Substitutions in an antibody Fv modelled against a DUF4397 domain

A glutamate flanked by two aspartates formed an acidic loop in the site examined here, on a DUF4397 domain-containing protein from Eubacteriales. The binder was an antibody Fv with heavy and light variable domains. All structures and effects were computed, and none was confirmed by experiment.

Target sequence: MANYSTVYGIVGSVTPFYTTVSDHSCSLLISVNTQTMGQINFVVSPQTFVLEQHTFGQGEPIIGIYDTSVPVPLIYPPQYQAVVLAQNTFGYRAALNYFDEDLLSVDQTMKLNIPSDGSTQVLLVNGQNFAYNPGDHYLFILYMSDSMNPSTEVTPQKIIVFCNSDE

Starting Fv: VH: EVQLQQSGAELVKPGASVKLSCTASGFTFTRTYMHWVKQRPEQGLEWIGRIQPGAGETKYDPKFQGKATITADTSSNAAYLQLSSLTSEDTAVYFCARGSRLDDYWGQGTLVTVSS VL: DIVLTQSPASLAVSLGQRATISCRASESLVKEEITKLHWYQQKPGQPPKLLIYRGSILASGIPTRFSGSGSRTDFTLTINPVEADDVATYYCQQNFNQTSAFGGGTKLEIK

Residues were numbered sequentially along each chain, not by an antibody convention. Binder residues are marked heavy or light, and all others belong to the target. In the starting model, heavy CDR-H1 and CDR-H2 lay against target I114, S116, V122 and the loop around Y132. The light chain met target Y98, the acidic loop at D100 and E101, the stretch from L104 to Q108, and D136. Each mutant was compared with its parent, the best design up to that point.

The mutant carrying heavy G99T and light Y53L was predicted to bind the target far less avidly than the parent. Heavy G99 in CDR-H3 had only grazed target D102, and light Y53, a framework residue, had only grazed target L104. The mutant yielded no reliable pose, which such marginal contacts did not explain. Either residue may have supported the shape of the binding loops, but their effects could not be separated. The parent was kept.

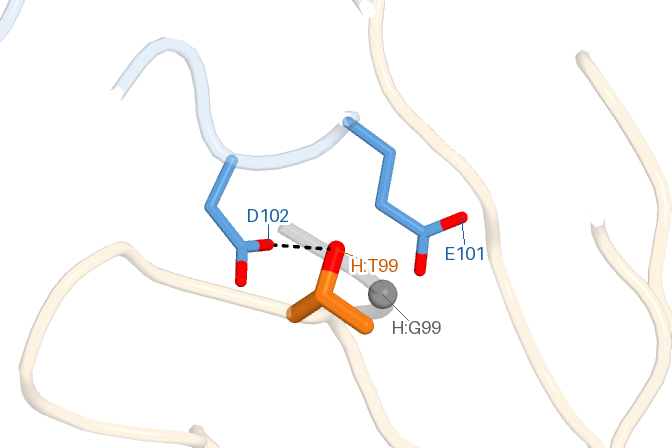
Heavy G99T near target E101 and D102, with the old side chain in gray, the new one in orange and target residues in blue. The close-ups each come from a single predicted structure, whose polar contacts are dashed; only those that persist from model to model count as bonds in the text.

When the binder took on heavy A55L, its modelled engagement with the target was severely impaired. The CDR-H2 alanine had rested against target Y132, and with leucine no dependable complex formed in the model. A methyl group probably filled the available space, leaving little room for a larger, branched side chain. Alanine was retained.

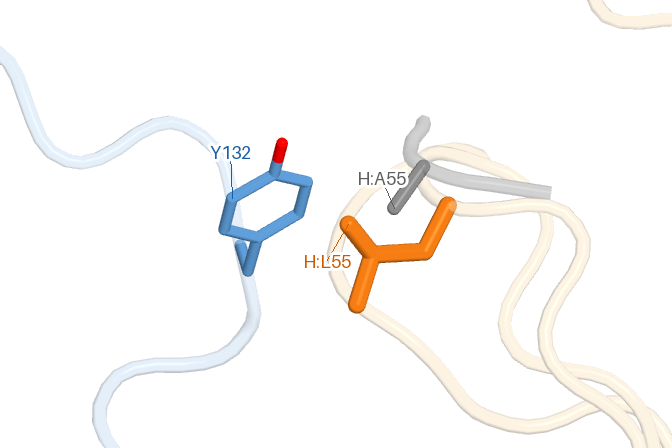
Heavy A55L beside target Y132.

For the mutant with heavy T28S and heavy R101Y, predicted affinity went up. In CDR-H1, serine still touched target S116 but lacked the threonine's hydrogen bonds to the backbone of I114 and S116. In CDR-H3, arginine had made only glancing contact with target D102, whereas tyrosine hydrogen-bonded to D100, lay against D102 and bonded to it through its own backbone. Heavy S100 also gained a backbone hydrogen bond to target D102, and heavy L102 settled against target D102 and L104, although light R54 lost its packing against D100. Closer seating of CDR-H3 on the acidic loop was a plausible source of the gain, but neither substitution was tested alone. Both were carried into the new parent.

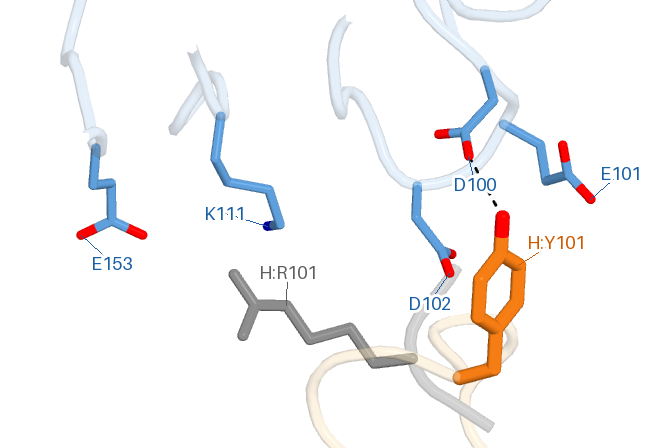
Heavy R101Y with target D100, E101, D102, K111 and E153.

Light I34P left predicted affinity greatly diminished relative to this parent. The CDR-L1 isoleucine had lain against target Y98 and V106, a nonpolar patch beside the acidic loop, and the proline mutant could not be placed with confidence. Proline offers less reach and also restricts the backbone, and either property could have disturbed the fit. The substitution was dropped.

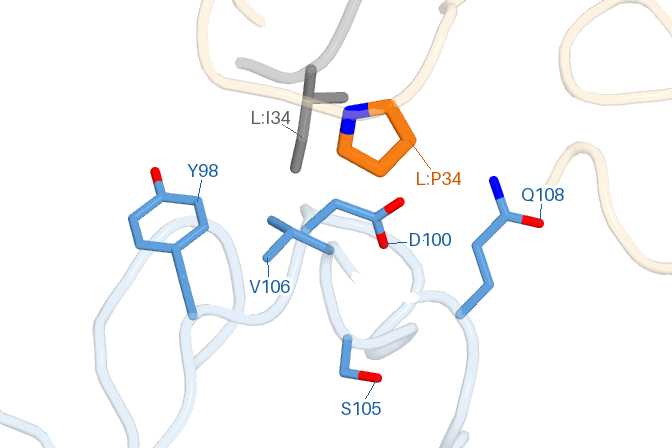
Light I34P with target Y98, D100, S105, V106 and Q108.

With heavy S28K, the binder was expected to bind the target much less avidly. Serine had sat against target S116, and lysine gave no credible pose. Threonine and serine had both been accommodated here, which suggested that a long, charged side chain suited this spot poorly, although the modest serine contact did not account for so large a loss. Serine stayed.

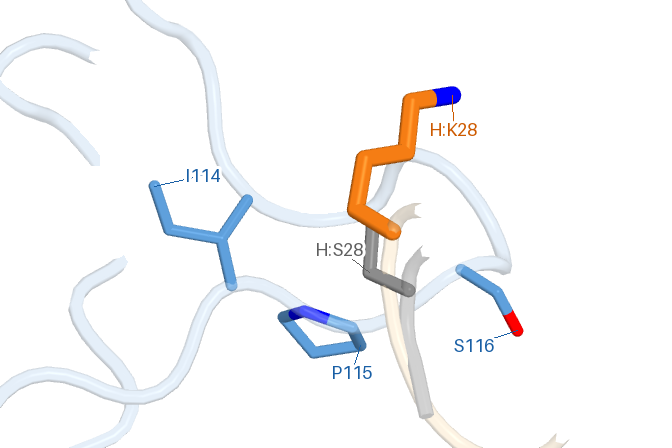
Heavy S28K beside target I114, P115 and S116.

The light I34A mutant was predicted to bind far more weakly than the parent. Shortening the isoleucine to a methyl group removed most of the side chain that had covered target Y98 and V106, and no reliable pose was obtained. Because alanine lacks the backbone constraints of proline, lost nonpolar bulk was the simplest explanation for both results. Isoleucine was kept.

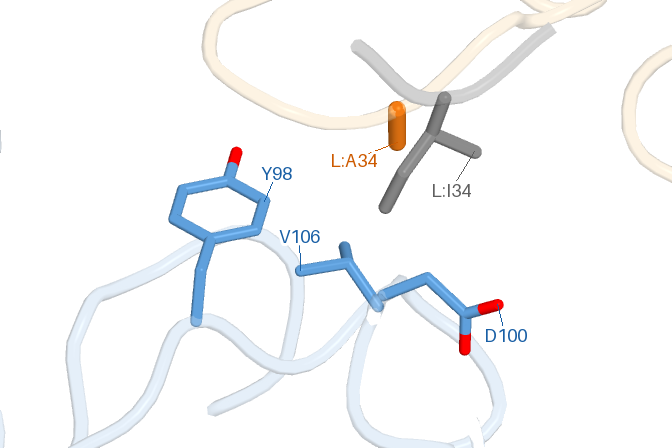
Light I34A with target Y98, D100 and V106.

On introduction of heavy S100K, computed engagement with the target was impaired. Lysine preserved the serine's backbone hydrogen bond to target D102 and added packing against that residue. Its neighbours fared less well: heavy Y101 lost its hydrogen bond to target D100, and heavy L102 lost its hold on target D102 and L104. A positive charge might seem suited to an acidic loop, but the lysine formed no salt bridge, and its length apparently unsettled the rest of CDR-H3. The parent was unchanged.

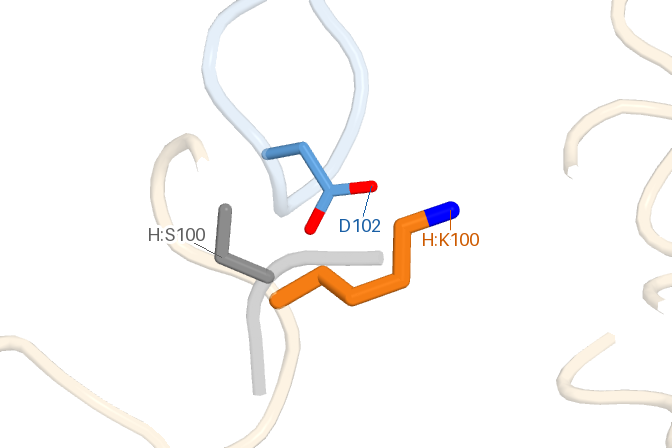
Heavy S100K beside target D102.

With heavy Y33S and heavy L102K together, predicted affinity fell sharply. The CDR-H1 tyrosine had lain against target E101 and N133, and the CDR-H3 leucine against target D102, L104 and K111. Neither replacement kept a stable contact. Heavy R31 also lost its backbone hydrogen bond to target N133, and heavy Y101 lost its bond to D100 and its packing on D102. New packing by heavy E57, light E32 and light R54 did not compensate. Serine was probably too short to replace the ring, and lysine may have been repelled by target K111, but the share of each was unresolved. Neither was adopted.

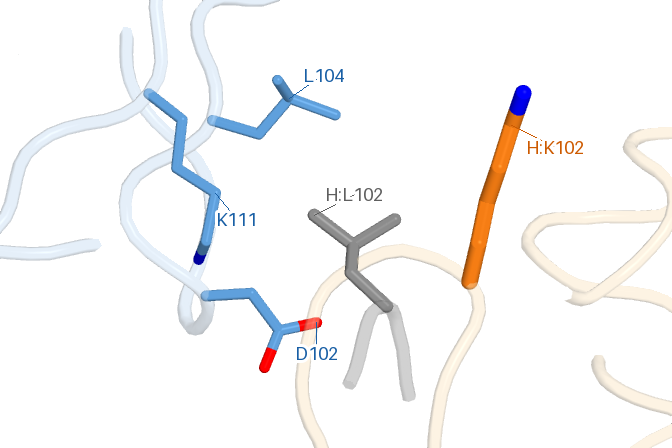
Heavy L102K with target D102, L104 and K111.

For light K36R, predicted affinity improved over the parent. The CDR-L1 lysine had formed salt bridges with target E101 and D136, whereas arginine kept only the bridge to D136. Heavy D103 also came close to the like-charged target D102. These changes did not explain the improvement, although the flat guanidinium group of arginine may have paired with the aspartate in a better geometry. This mutant became the parent.

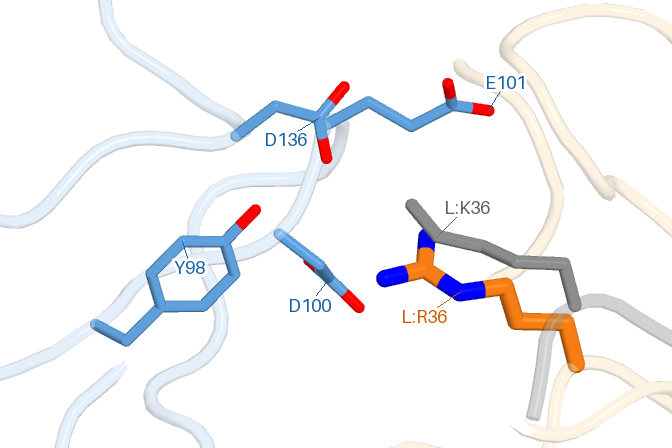
Light K36R with target Y98, D100, E101 and D136.

Given heavy Y101H and light R54I, the binder was expected to bind much less avidly. Heavy Y101 had hydrogen-bonded to target D100 and D102 and packed against both. Light R54, in CDR-L2, had formed a salt bridge with target D100, hydrogen-bonded to the backbone of L104, S105 and V106, and rested against L104. The mutant had no trustworthy pose. Isoleucine cannot make those polar interactions and histidine is shorter than tyrosine, so the hold on D100 may have weakened from both chains at once. The loss could not be assigned to either substitution, and both were discarded.

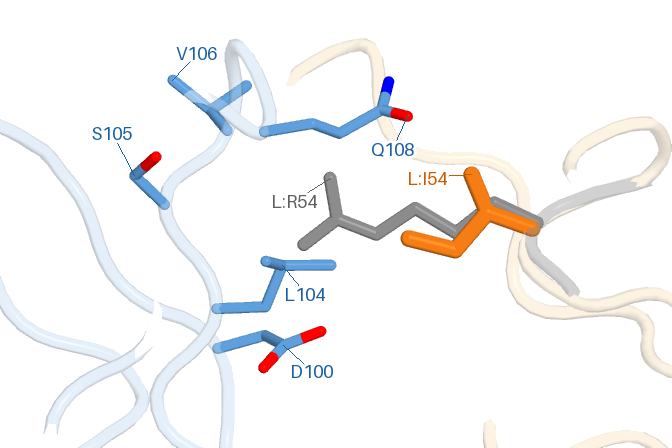
Light R54I, overlaid on the parent's pose, with target D100, L104, S105, V106 and Q108.

The heavy D103M mutant was predicted to bind far less avidly than the parent. This CDR-H3 aspartate had formed a salt bridge with target K111 while lying near target D102. Methionine removed both the attraction and the possible repulsion, and the complex could not be modelled with confidence. The salt bridge seemed to be worth more than the nearby like charge cost, so aspartate remained.

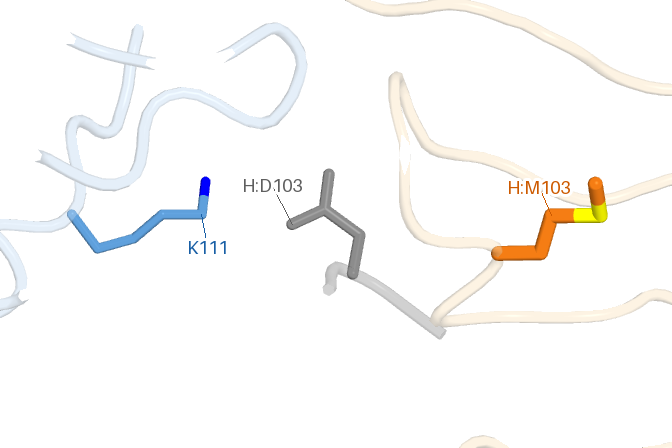
Heavy D103M, overlaid on the parent's pose, with target K111.

When the binder took on heavy R31Y, its predicted engagement with the target was enhanced. The CDR-H1 arginine had packed against target I114, V122, A131 and Y132 and hydrogen-bonded to the backbone of F130 and Y132. Tyrosine gave up the A131 contact and the bond to Y132, kept the others and reached P134. The bond from its own backbone to target N133 persisted, and light N95 gained packing against target E101. An aromatic ring probably suited this largely nonpolar pocket better than a charged group, while the hydroxyl could still satisfy the target backbone. The substitution was carried forward.

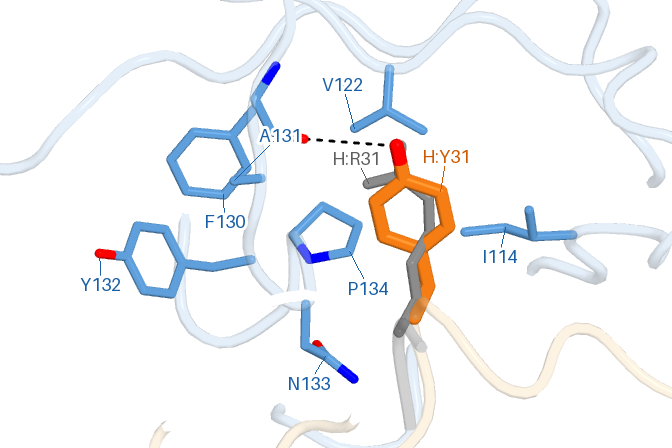
Heavy R31Y among target I114, V122, F130, A131, Y132, N133 and P134.

Predicted affinity for the light R54H mutant dropped steeply. Histidine hydrogen-bonded to target D100 but reproduced neither the arginine's salt bridge nor its contacts along L104, S105 and V106. Heavy Y31 lost its bond to the backbone of target F130, and light Q98 lost a hydrogen bond to target D136, while heavy S100 gained one to target D102. Histidine, shorter and mostly uncharged, apparently could not span the carboxylate and the adjoining backbone as arginine did. This agreed with the earlier mutant containing isoleucine here, and arginine was retained.

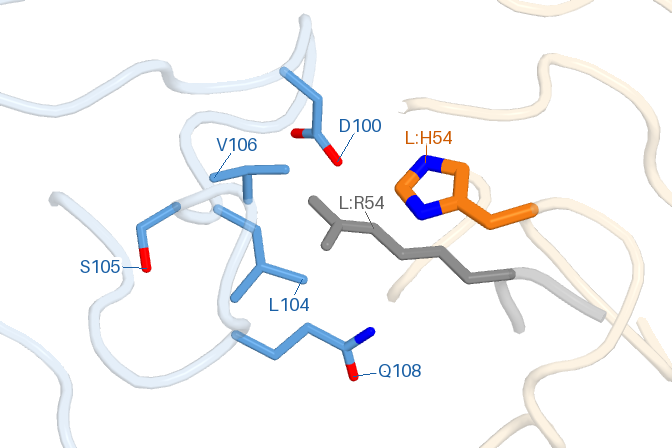
Light R54H with target D100, L104, S105, V106 and Q108.

Heavy D103Q greatly diminished computed affinity relative to the parent. Glutamine escaped the like-charge contact with target D102 but lost the salt bridge to K111, and merely brushed E153. Since a polar amide and the nonpolar methionine had both been penalised heavily, the position seemed to need the negative charge, or possibly the shorter reach, of aspartate. The parent was kept.

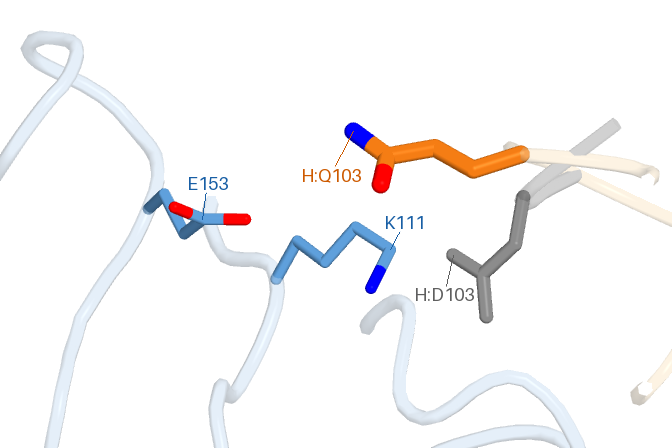
Heavy D103Q with target K111 and E153.

With heavy S100P and light R36Y, the binder was expected to bind the target far more weakly. Heavy S100 had hydrogen-bonded to and packed against target E101, and its backbone had bonded to D102. Light R36 had supplied the salt bridge to target D136. No reliable pose emerged for the mutant. Proline lacks both a hydroxyl and a backbone amide hydrogen, and tyrosine lacks a positive charge, so either could have been responsible. Neither was carried forward.

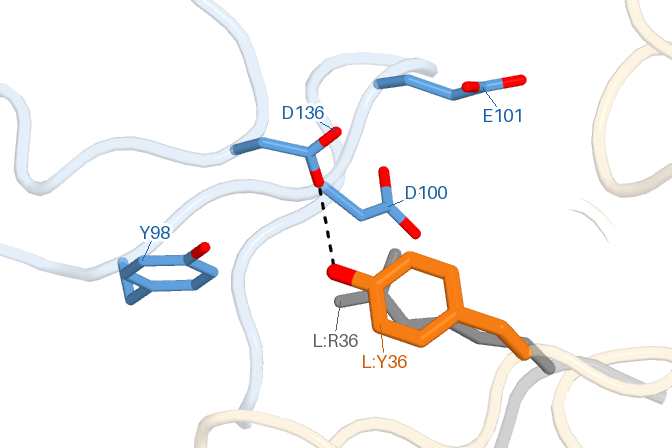
Light R36Y with target Y98, D100, E101 and D136.

The light I34N mutant was predicted to bind much less avidly than the parent. Asparagine formed a hydrogen bond to target D100 but abandoned the isoleucine's contacts with Y98 and V106. Light N95 also lost its packing against target E101, and light Q98 its bond to target D136. Taken with proline and alanine, this suggested that the position needed a sizeable nonpolar side chain, for which an added polar contact was no substitute. Isoleucine remained.

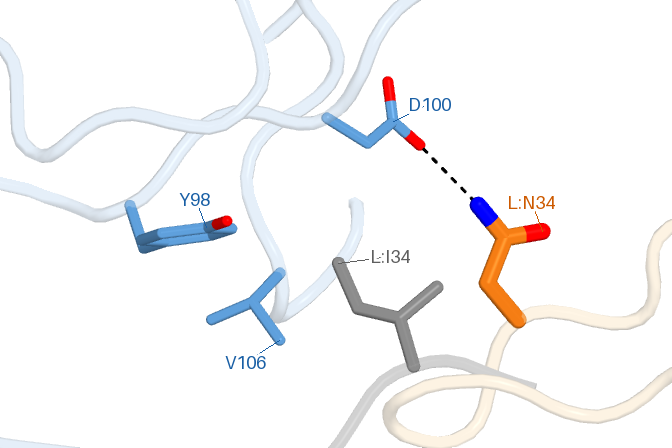
Light I34N with target Y98, D100 and V106.

The best design overall carried heavy T28S, R31Y and R101Y together with light K36R. Its interface was modelled with confidence, and its predicted binding was far better than that of the starting Fv.

Final Fv: VH: EVQLQQSGAELVKPGASVKLSCTASGFSFTYTYMHWVKQRPEQGLEWIGRIQPGAGETKYDPKFQGKATITADTSSNAAYLQLSSLTSEDTAVYFCARGSYLDDYWGQGTLVTVSS VL: DIVLTQSPASLAVSLGQRATISCRASESLVKEEITRLHWYQQKPGQPPKLLIYRGSILASGIPTRFSGSGSRTDFTLTINPVEADDVATYYCQQNFNQTSAFGGGTKLEIK

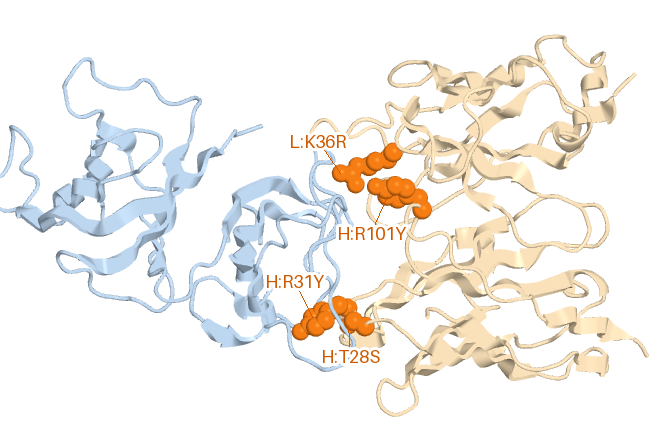
The whole final complex, with the target in pale blue, the binder in pale orange and the side chains that differ from the start as orange spheres.

Around the target's acidic loop, the predictions favored precisely placed charges and hydrogen bonds: arginine at light 54 for target D100 and the backbone from L104 to V106, arginine at light 36 for target D136, and aspartate at heavy 103 for target K111. Along the loop itself they favored a small serine at heavy 100, with tyrosine at heavy 101, leucine at heavy 102 and tyrosine at heavy 33, although the last three were varied only in paired substitutions. On the nonpolar surfaces they favored isoleucine at light 34 against target Y98 and V106, and tyrosine at heavy 31 among target I114, V122, Y132 and P134. They disfavored longer side chains at heavy 28, 55 and 100, smaller or polar ones at light 34, and neutral replacements at light 54 and heavy 103. Although the site was acidic, no mutant that introduced a lysine was predicted to bind better.